Scientist: The target is a PTS EIIA type-2 domain-containing protein from Chromatiales: MNISEILEPGRVLGNVEARSKKRALEILSELLGHAGEECVANDIFENLVQREKLGCTALGRGVAVPHGRSPGLSGPAAAFVKLHEPVDFDAADGERVDLIFGLLVPEETTENQSAALADVTRLMADATLRGSLREATSSSTLYQLLADAADRLTT

The starting minibinder is: DDEEDDEEIEERLEILLQWIIFSIFVLEQLIEYLKHSNEDSKEWLRKVIKMDMKELKKQMEEYIELLNQ

Folding the sequences together gives this model.
Amino acid sequence: MNISEILEPGRVLGNVEARSKKRALEILSELLGHAGEECVANDIFENLVQREKLGCTALGRGVAVPHGRSPGLSGPAAAFVKLHEPVDFDAADGERVDLIFGLLVPEETTENQSAALADVTRLMADATLRGSLREATSSSTLYQLLADAADRLTT
Amino acid sequence: DDEEDDEEIEERLEILLQWIIFSIFVLEQLIEYLKHSNEDSKEWLRKVIKMDMKELKKQMEEYIELLNQ
């Protein structure tokens, strides 16, 4: 799975204002809207919240990967948000989150669907990439950094 | 009401089982990535894998608790 194939430029936003985890999830759900035939923002938001209730999606070092299942998807869809101010995600390392990679997966669990989350996790493990994302000043730069890094993982 | 709760519990069990299966596949992939990662990424991935295993344990314990209702 190449993350750059599931992450569209219009689903990458920098300098986002969100004062809570809930608000960040709402923004992600709006970005992920229309990823499939029946993917509407309210349903996506509920799916993200339900998954978050099962356990924190923060990975540490200011990174979270909120994710949820959605009917009507033929494959995973992604969005990325860089927050202006970090928010609390109850991360195990005590760090607040400013880098948020949202993911929708099809309802049927397969290794291919699960690979998208593992690939995003692997992508965000790159400390140089996290630093570059934090220094970036535009949404288009954020997208290019993510797309280039994702392409390097698939080679 | 117990009848309404039973249908809700069955739905919660199905959702939770799907997430447990998903988490197991994700962990398998992350462990494979760990083998081929540089040292900086390995440190991060080990911490993520540990956290995910703790969350999986919680999900499995919740599943068992729901079955006992």
């Amino acid at each position: 799975m190449n993350i750059s194939e599931i992450l569209e430029p219009g689903r990458v936003l920098g300098n986002v204002e969100a004062r809570s985890k809930k608000r960040a999830l709402e923004i992600l759900s709006e970005l992920l809207g229309h990823a499939g035939e029946e993917c509407v923002a309210n349903d996506i938001f509920e799916n993200l919240v339900q998954r978050e209730k099962l356990g924190c999606t923060a990975l540490g070092r200011g990174v979270a990967v909120p994710h949820g299942r959605s009917p009507g998807l033929s494959g995973p869809a992604a969005a990325f948000v860089k927050l202006h101010e970090p928010v609390d995600f109850d991360a195990a390392d005590g760090e607040r989150v400013d880098l948020i990679f949202g993911l929708l997966v099809p309802e049927e669990t397969t290794e291919n669907q699960s690979a998208a989350l593992a690939d995003v996790t692997r992508l965000m493990a790159d400390a140089t990439l996290r630093g570059s994302l934090r220094e970036a000043t535009s949404s288009s730069t954020l997208y290019q950094l993510l797309a280039d890094a994702a392409d390097r993982l698939t080679t | 009401d117990d009848e309404e709760d039973d249908e809700e519990i069955e739905e919660r069990l199905e959702i939770l089982l799907q997430w447990i299966i998903f988490s197991i596949f994700v962990l398998e992939q992350l462990i494979e990535y760990l083998k081929h990662s540089n040292e900086d990424s390995k440190e991060w991935l080990r911490k993520v894998i540990k956290m995910d295993m703790k969350e999986l344990k919680k999900q499995m314990e919740e599943y068992i608790e729901l079955l006992n209702q």

Colleague: All structures and binding outcomes here are computed predictions, not measurements.

Scientist: The first round puts arginine in place of Ile15, on the binder's first helix. What happens?

Colleague: The change is predicted to be neutral, so the starting design remains the parent sequence, the best so far on which each round builds. That design has no reliable placement on the target, and Arg15 finds no lasting partner.

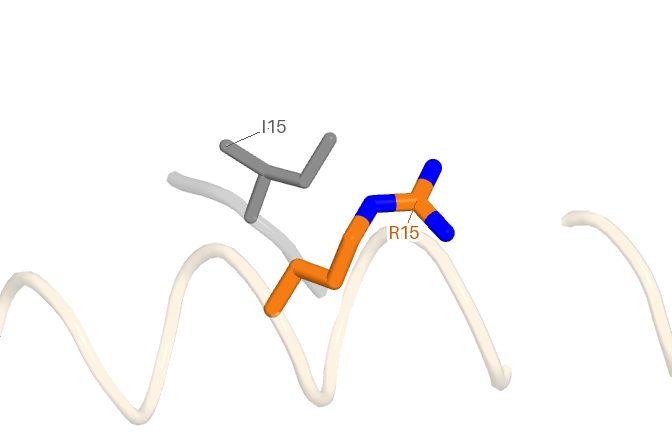
Arginine in place of Ile15, with the old side chain gray and the new one orange; target residues, blue when present, are too distant to draw. These views use one predicted model apiece and draw its polar contacts as dashes; the description keeps to bonds found in a majority of the models.

Scientist: What about serine in place of Trp44, on the second helix?

Colleague: That is expected to hurt. A large aromatic side chain becomes a small polar one, but neither version docks convincingly, so contacts cannot explain the loss.

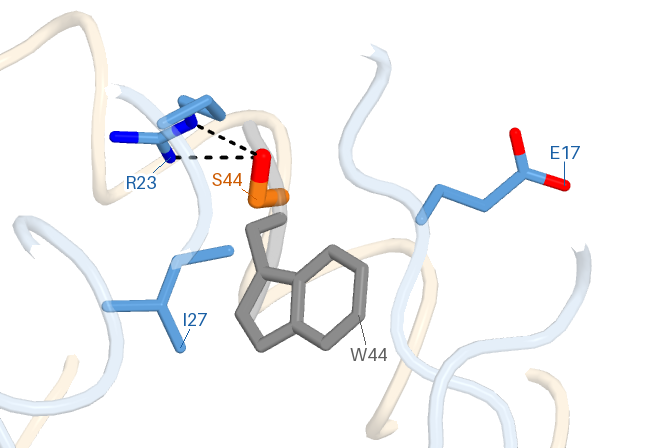
Serine in place of Trp44, with the old binder overlaid on the new pose and target Glu17, Arg23 and Ile27 shown.

Scientist: And methionine in place of Gln29, on the first helix?

Colleague: It comes out behind in the prediction. The binder's placement is uncertain with either the amide or the more hydrophobic thioether, leaving the cause open.

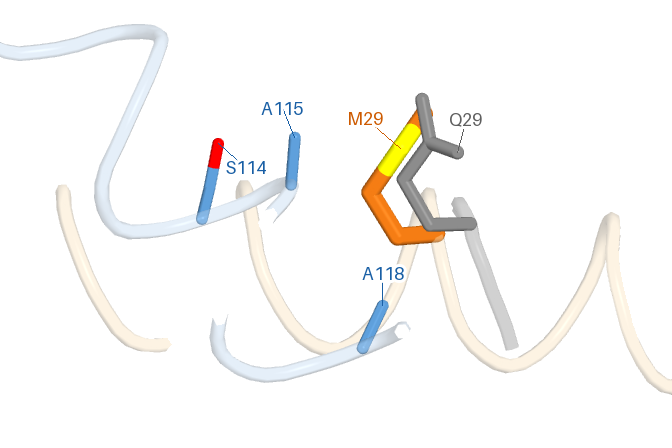
Methionine in place of Gln29, with target Ser114, Ala115 and Ala118.

Scientist: How does phenylalanine in place of Ser41, on the second helix, fare?

Colleague: It is predicted to be deleterious, and the parent sequence stands. There is still no trustworthy pose in which to judge the added ring.

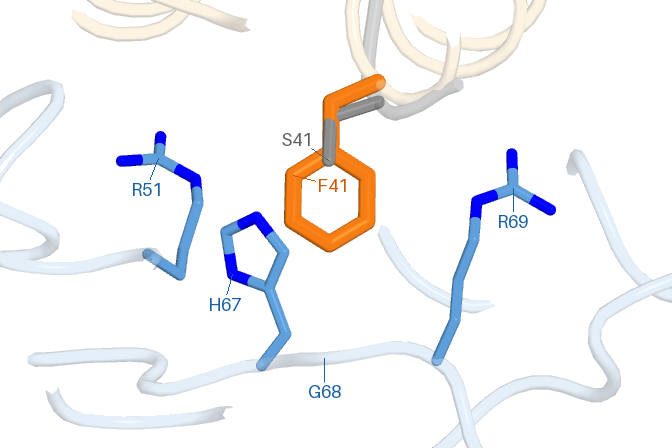
Phenylalanine in place of Ser41, with the old binder overlaid on the new pose and target Arg51, His67, Gly68 and Arg69 shown.

Scientist: Further along that helix, what does asparagine in place of Glu55 do?

Colleague: It comes out far ahead in the prediction and enters the parent sequence. The binder now has a defined pose, with its Asn55 resting against target Gly55 and hydrogen bonding to the backbone of target Cys56. A shorter, neutral amide can both donate and accept hydrogen bonds, so it plausibly suits this loop better than a carboxylate.

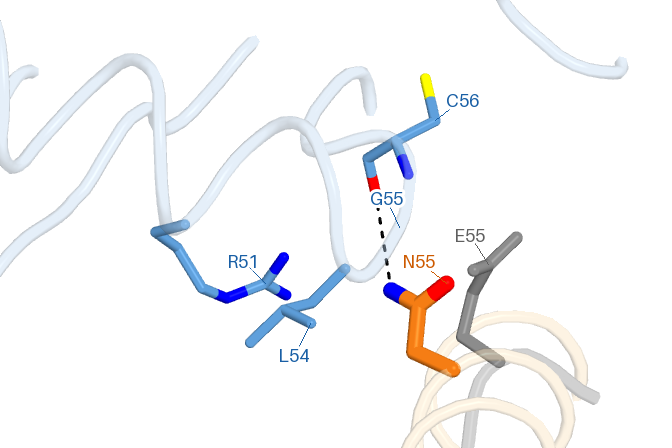
Asparagine in place of Glu55, with target Arg51, Leu54, Gly55 and Cys56.

Scientist: Next is methionine in place of Phe22, on the first helix.

Colleague: That is expected to hurt badly. The ring lies against target His67, Val105, Thr109, Ser114 and Leu117, and methionine loses His67 and Thr109. Binder Ile21 and Phe25 also lose target Thr109, and contacts gained elsewhere do not compensate. This patch seems to prefer a broad, rigid ring to a flexible chain.

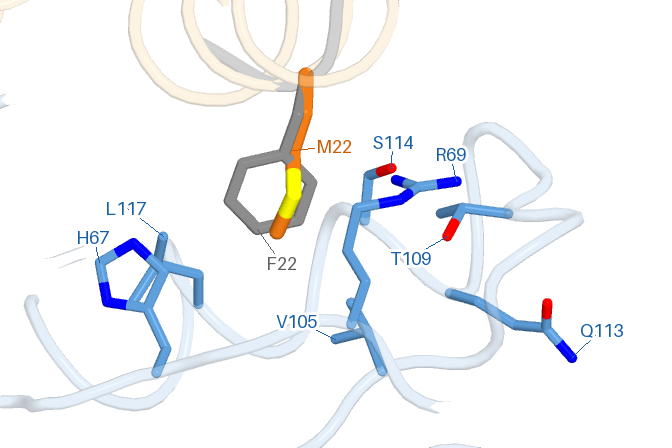
Methionine in place of Phe22, with target residues including His67, Val105, Thr109, Ser114 and Leu117.

Scientist: What about aspartate in place of Lys47, on the second helix?

Colleague: The prediction is level, so lysine stays. Neither side chain keeps in contact with the target, which may be why reversing the charge matters little.

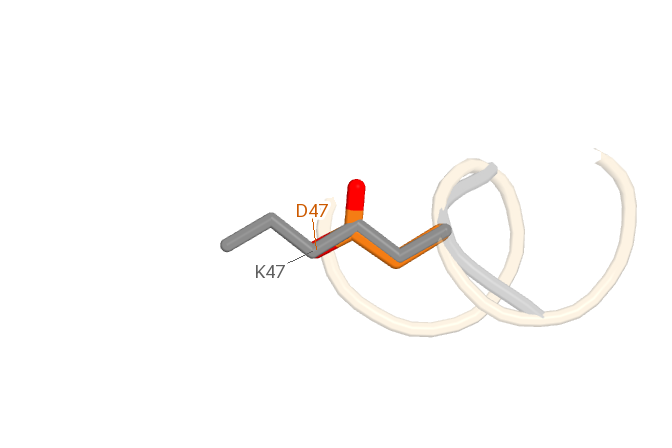
Aspartate in place of Lys47, with no target residue near enough to draw.

Scientist: And serine in place of Phe25, on the first helix?

Colleague: It is predicted to be neutral and is not kept. The ring touches target Thr109, Thr110, Glu111 and Ser114. Serine trades that packing for a hydrogen bond to target Ser114, while binder Gln29 also bonds to that residue and meets target Ala115. These gains may offset the lost surface.

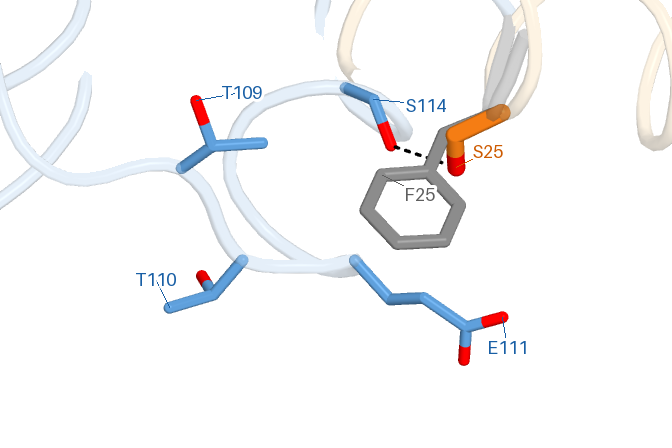
Serine in place of Phe25, with target Thr109, Thr110, Glu111 and Ser114.

Scientist: What follows from threonine in place of Trp44?

Colleague: The design falls far behind in the prediction. Tryptophan spans target Leu59, Arg61, Thr121, Met124 and Ala125, and hydrogen bonds to the Leu59 backbone. Of these, threonine reaches only Ala125, so it is probably too small to cover this largely nonpolar surface between a target loop and helix.

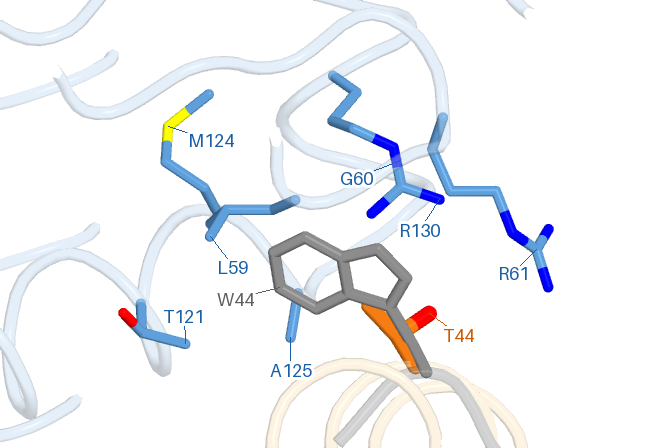
Threonine in place of Trp44, with target residues including Leu59, Arg61, Thr121, Met124 and Ala125.

Scientist: One helical turn along, how about histidine in place of Val48?

Colleague: It is predicted to be strongly deleterious. Both residues touch target Leu59 and Thr121, so their partners alone don't explain it. Nearby, binder Trp44 moves its hydrogen bond from the backbone of target Leu59 to that of Thr121, and exchanges packing against target Thr121 for Val63. The larger, more polar imidazole may fit poorly and disturb its neighbor.

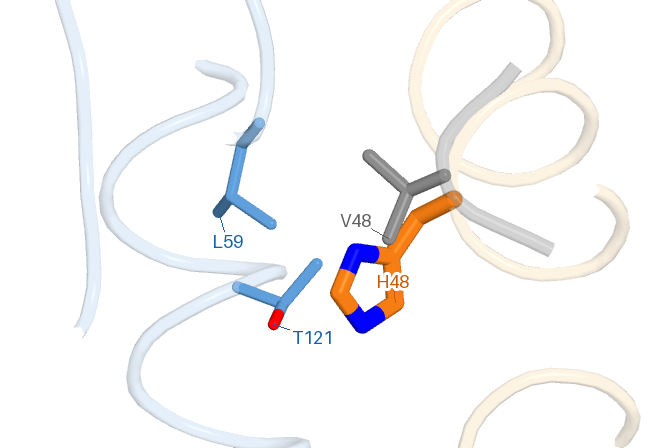
Histidine in place of Val48, with target Leu59 and Thr121.

Scientist: Back on the first helix, what does phenylalanine in place of Gln18 do?

Colleague: It is expected to help, and joins Asn55 in the parent sequence. Glutamine hydrogen bonds with target Thr109 and, through its own backbone, target Arg69. Phenylalanine instead lies against target Arg69, Val105, Glu107, Glu108 and Thr109, suggesting that covering this loop and the adjoining strands is worth more than those bonds.

Elsewhere, binder Ile15 gains target Gln50. Binder Phe22 and Phe25 lose target His67 and Ser114, respectively, and binder Lys58 loses a hydrogen bond to the backbone of target Lys53.

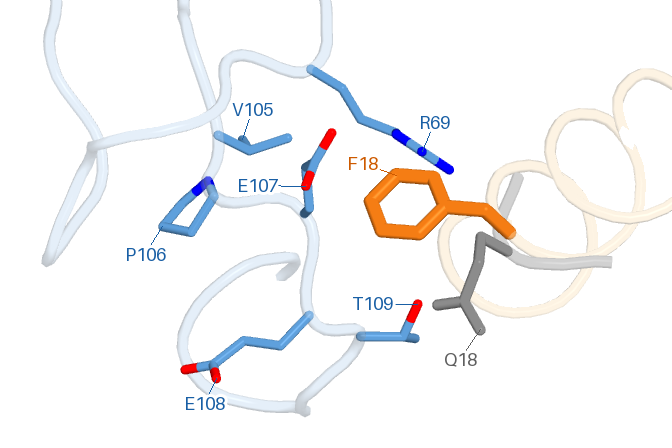
Phenylalanine in place of Gln18, with target Arg69 and Val105 through Thr109.

Scientist: How does arginine in place of Ile15 fare in this parent sequence?

Colleague: It comes out even in the prediction, and isoleucine stays. Either residue touches target Gln50, although with arginine, binder Ile21 loses target Thr109. Arginine's hydrocarbon stem may stand in for isoleucine.

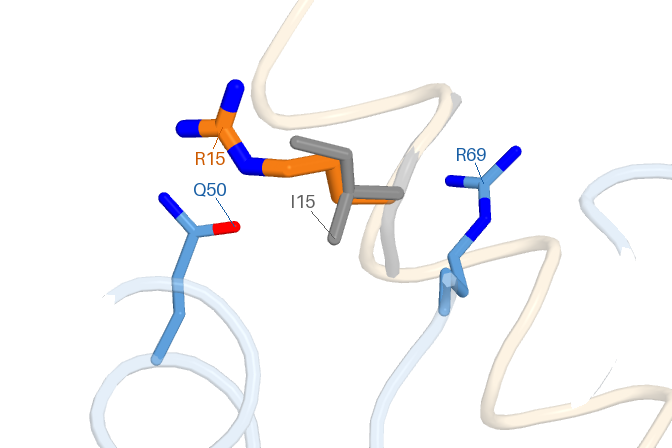
Arginine in place of Ile15, with target Gln50 and Arg69.

Scientist: And aspartate in place of Lys47, in this background?

Colleague: Again it is predicted to be neutral and is not adopted. Lysine now sits near target Arg61, another positive charge. Aspartate removes that pairing but finds no stable partner, so any repulsion is probably minor.

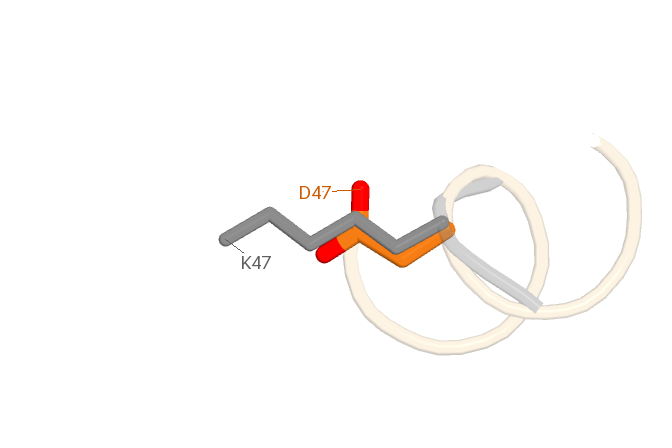
Aspartate in place of Lys47, with no target residue within drawing range.

Scientist: What about proline in place of Leu45, on the second helix?

Colleague: That is expected to hurt. Leucine only grazes target Thr121 and Ala125, and proline holds no contact. Binder Tyr33 also loses its packing against target Ala118 and Asp119 and its hydrogen bond to the latter, though binder Gln29 and Lys58 gain contacts. Proline lacks the backbone hydrogen a helix needs, so it may distort the binder beyond its own position.

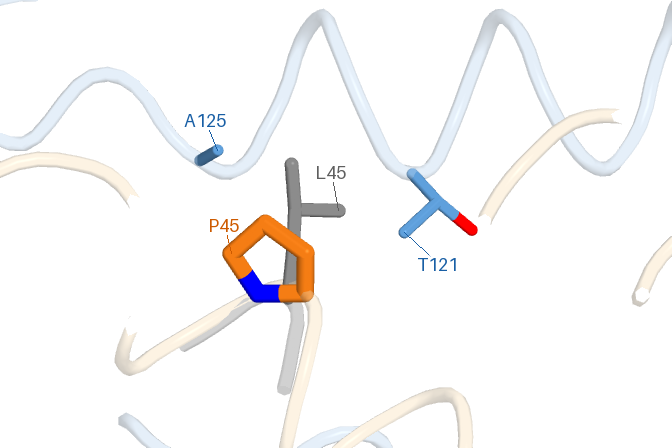
Proline in place of Leu45, with target Thr121 and Ala125.

Scientist: What happens with phenylalanine in place of Trp44?

Colleague: It is predicted to be beneficial and is carried forward. Phenylalanine keeps target Leu59, Arg61, Met124 and Ala125, while giving up target Val63, Thr121 and the hydrogen bond to the Leu59 backbone. That bond appears dispensable. Given the serine and threonine results, the site seems to want an aromatic ring. The smaller ring may fit more easily, though the contacts don't show why.

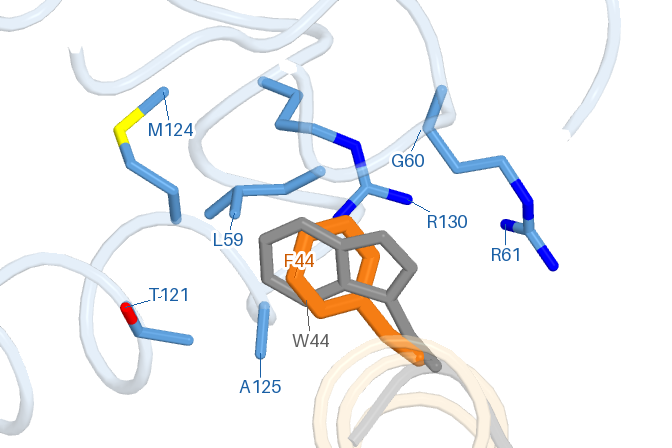
Phenylalanine in place of Trp44, with target residues including Leu59, Arg61, Thr121, Met124 and Ala125.

Scientist: And alanine in place of Asn68, near the binder's C terminus?

Colleague: It is expected to make little difference, so asparagine stays. Neither residue engages the target consistently, and binder Phe25 loses target Thr109 at no evident cost.

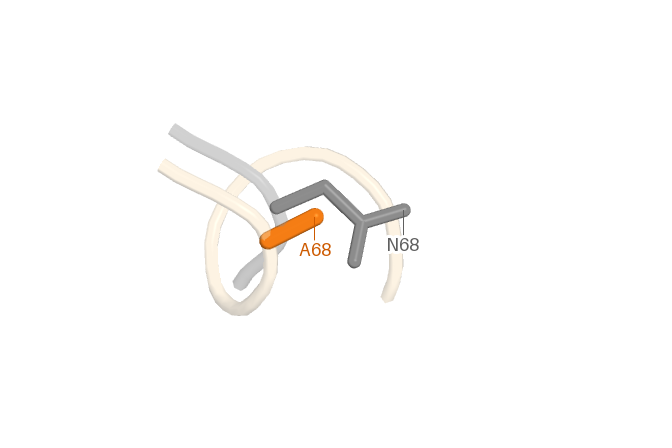
Alanine in place of Asn68, with no target residue close enough to show.

Scientist: Which design is best overall?

Colleague: The one carrying Asn55, Phe18 and Phe44, which comes out far ahead of the start in the prediction and has a confidently modelled interface: DDEEDDEEIEERLEILLFWIIFSIFVLEQLIEYLKHSNEDSKEFLRKVIKMDMKNLKKQMEEYIELLNQ

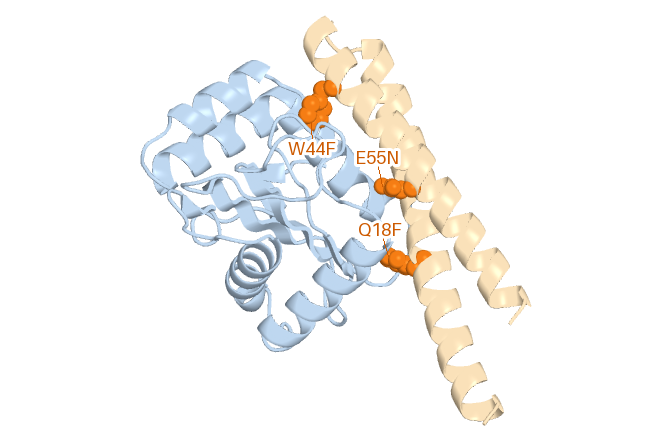
The final complex, with the target pale blue, the binder pale orange and the side chains that differ from the start as orange spheres.

Scientist: So what does this target want from a binder?

Colleague: The predictions favor aromatic packing in two areas. On the binder's first helix, Phe18 and Phe22 cover the surface around target Val105, while the untested binder Trp19 lies against target Arg51, Leu54 and His67 through Arg69. On the second helix, Phe44 and the compact, nonpolar Val48 meet target Leu59 and the helix bearing Thr121, Met124 and Ala125.

They also favor asparagine over glutamate at binder position 55. Its loop contacts do not persist in the final model, so removing the charge may matter as much as adding the amide. Binder Glu14 and Glu43 form modelled salt bridges with target Arg69 and Arg61, respectively, but no round tests them. Binder positions 15, 25, 47 and 68 tolerate the changes tried without gaining from them.

The predictions favor avoiding small polar residues at binder position 44, methionine at 22, histidine at 48 and proline within the helix at 45.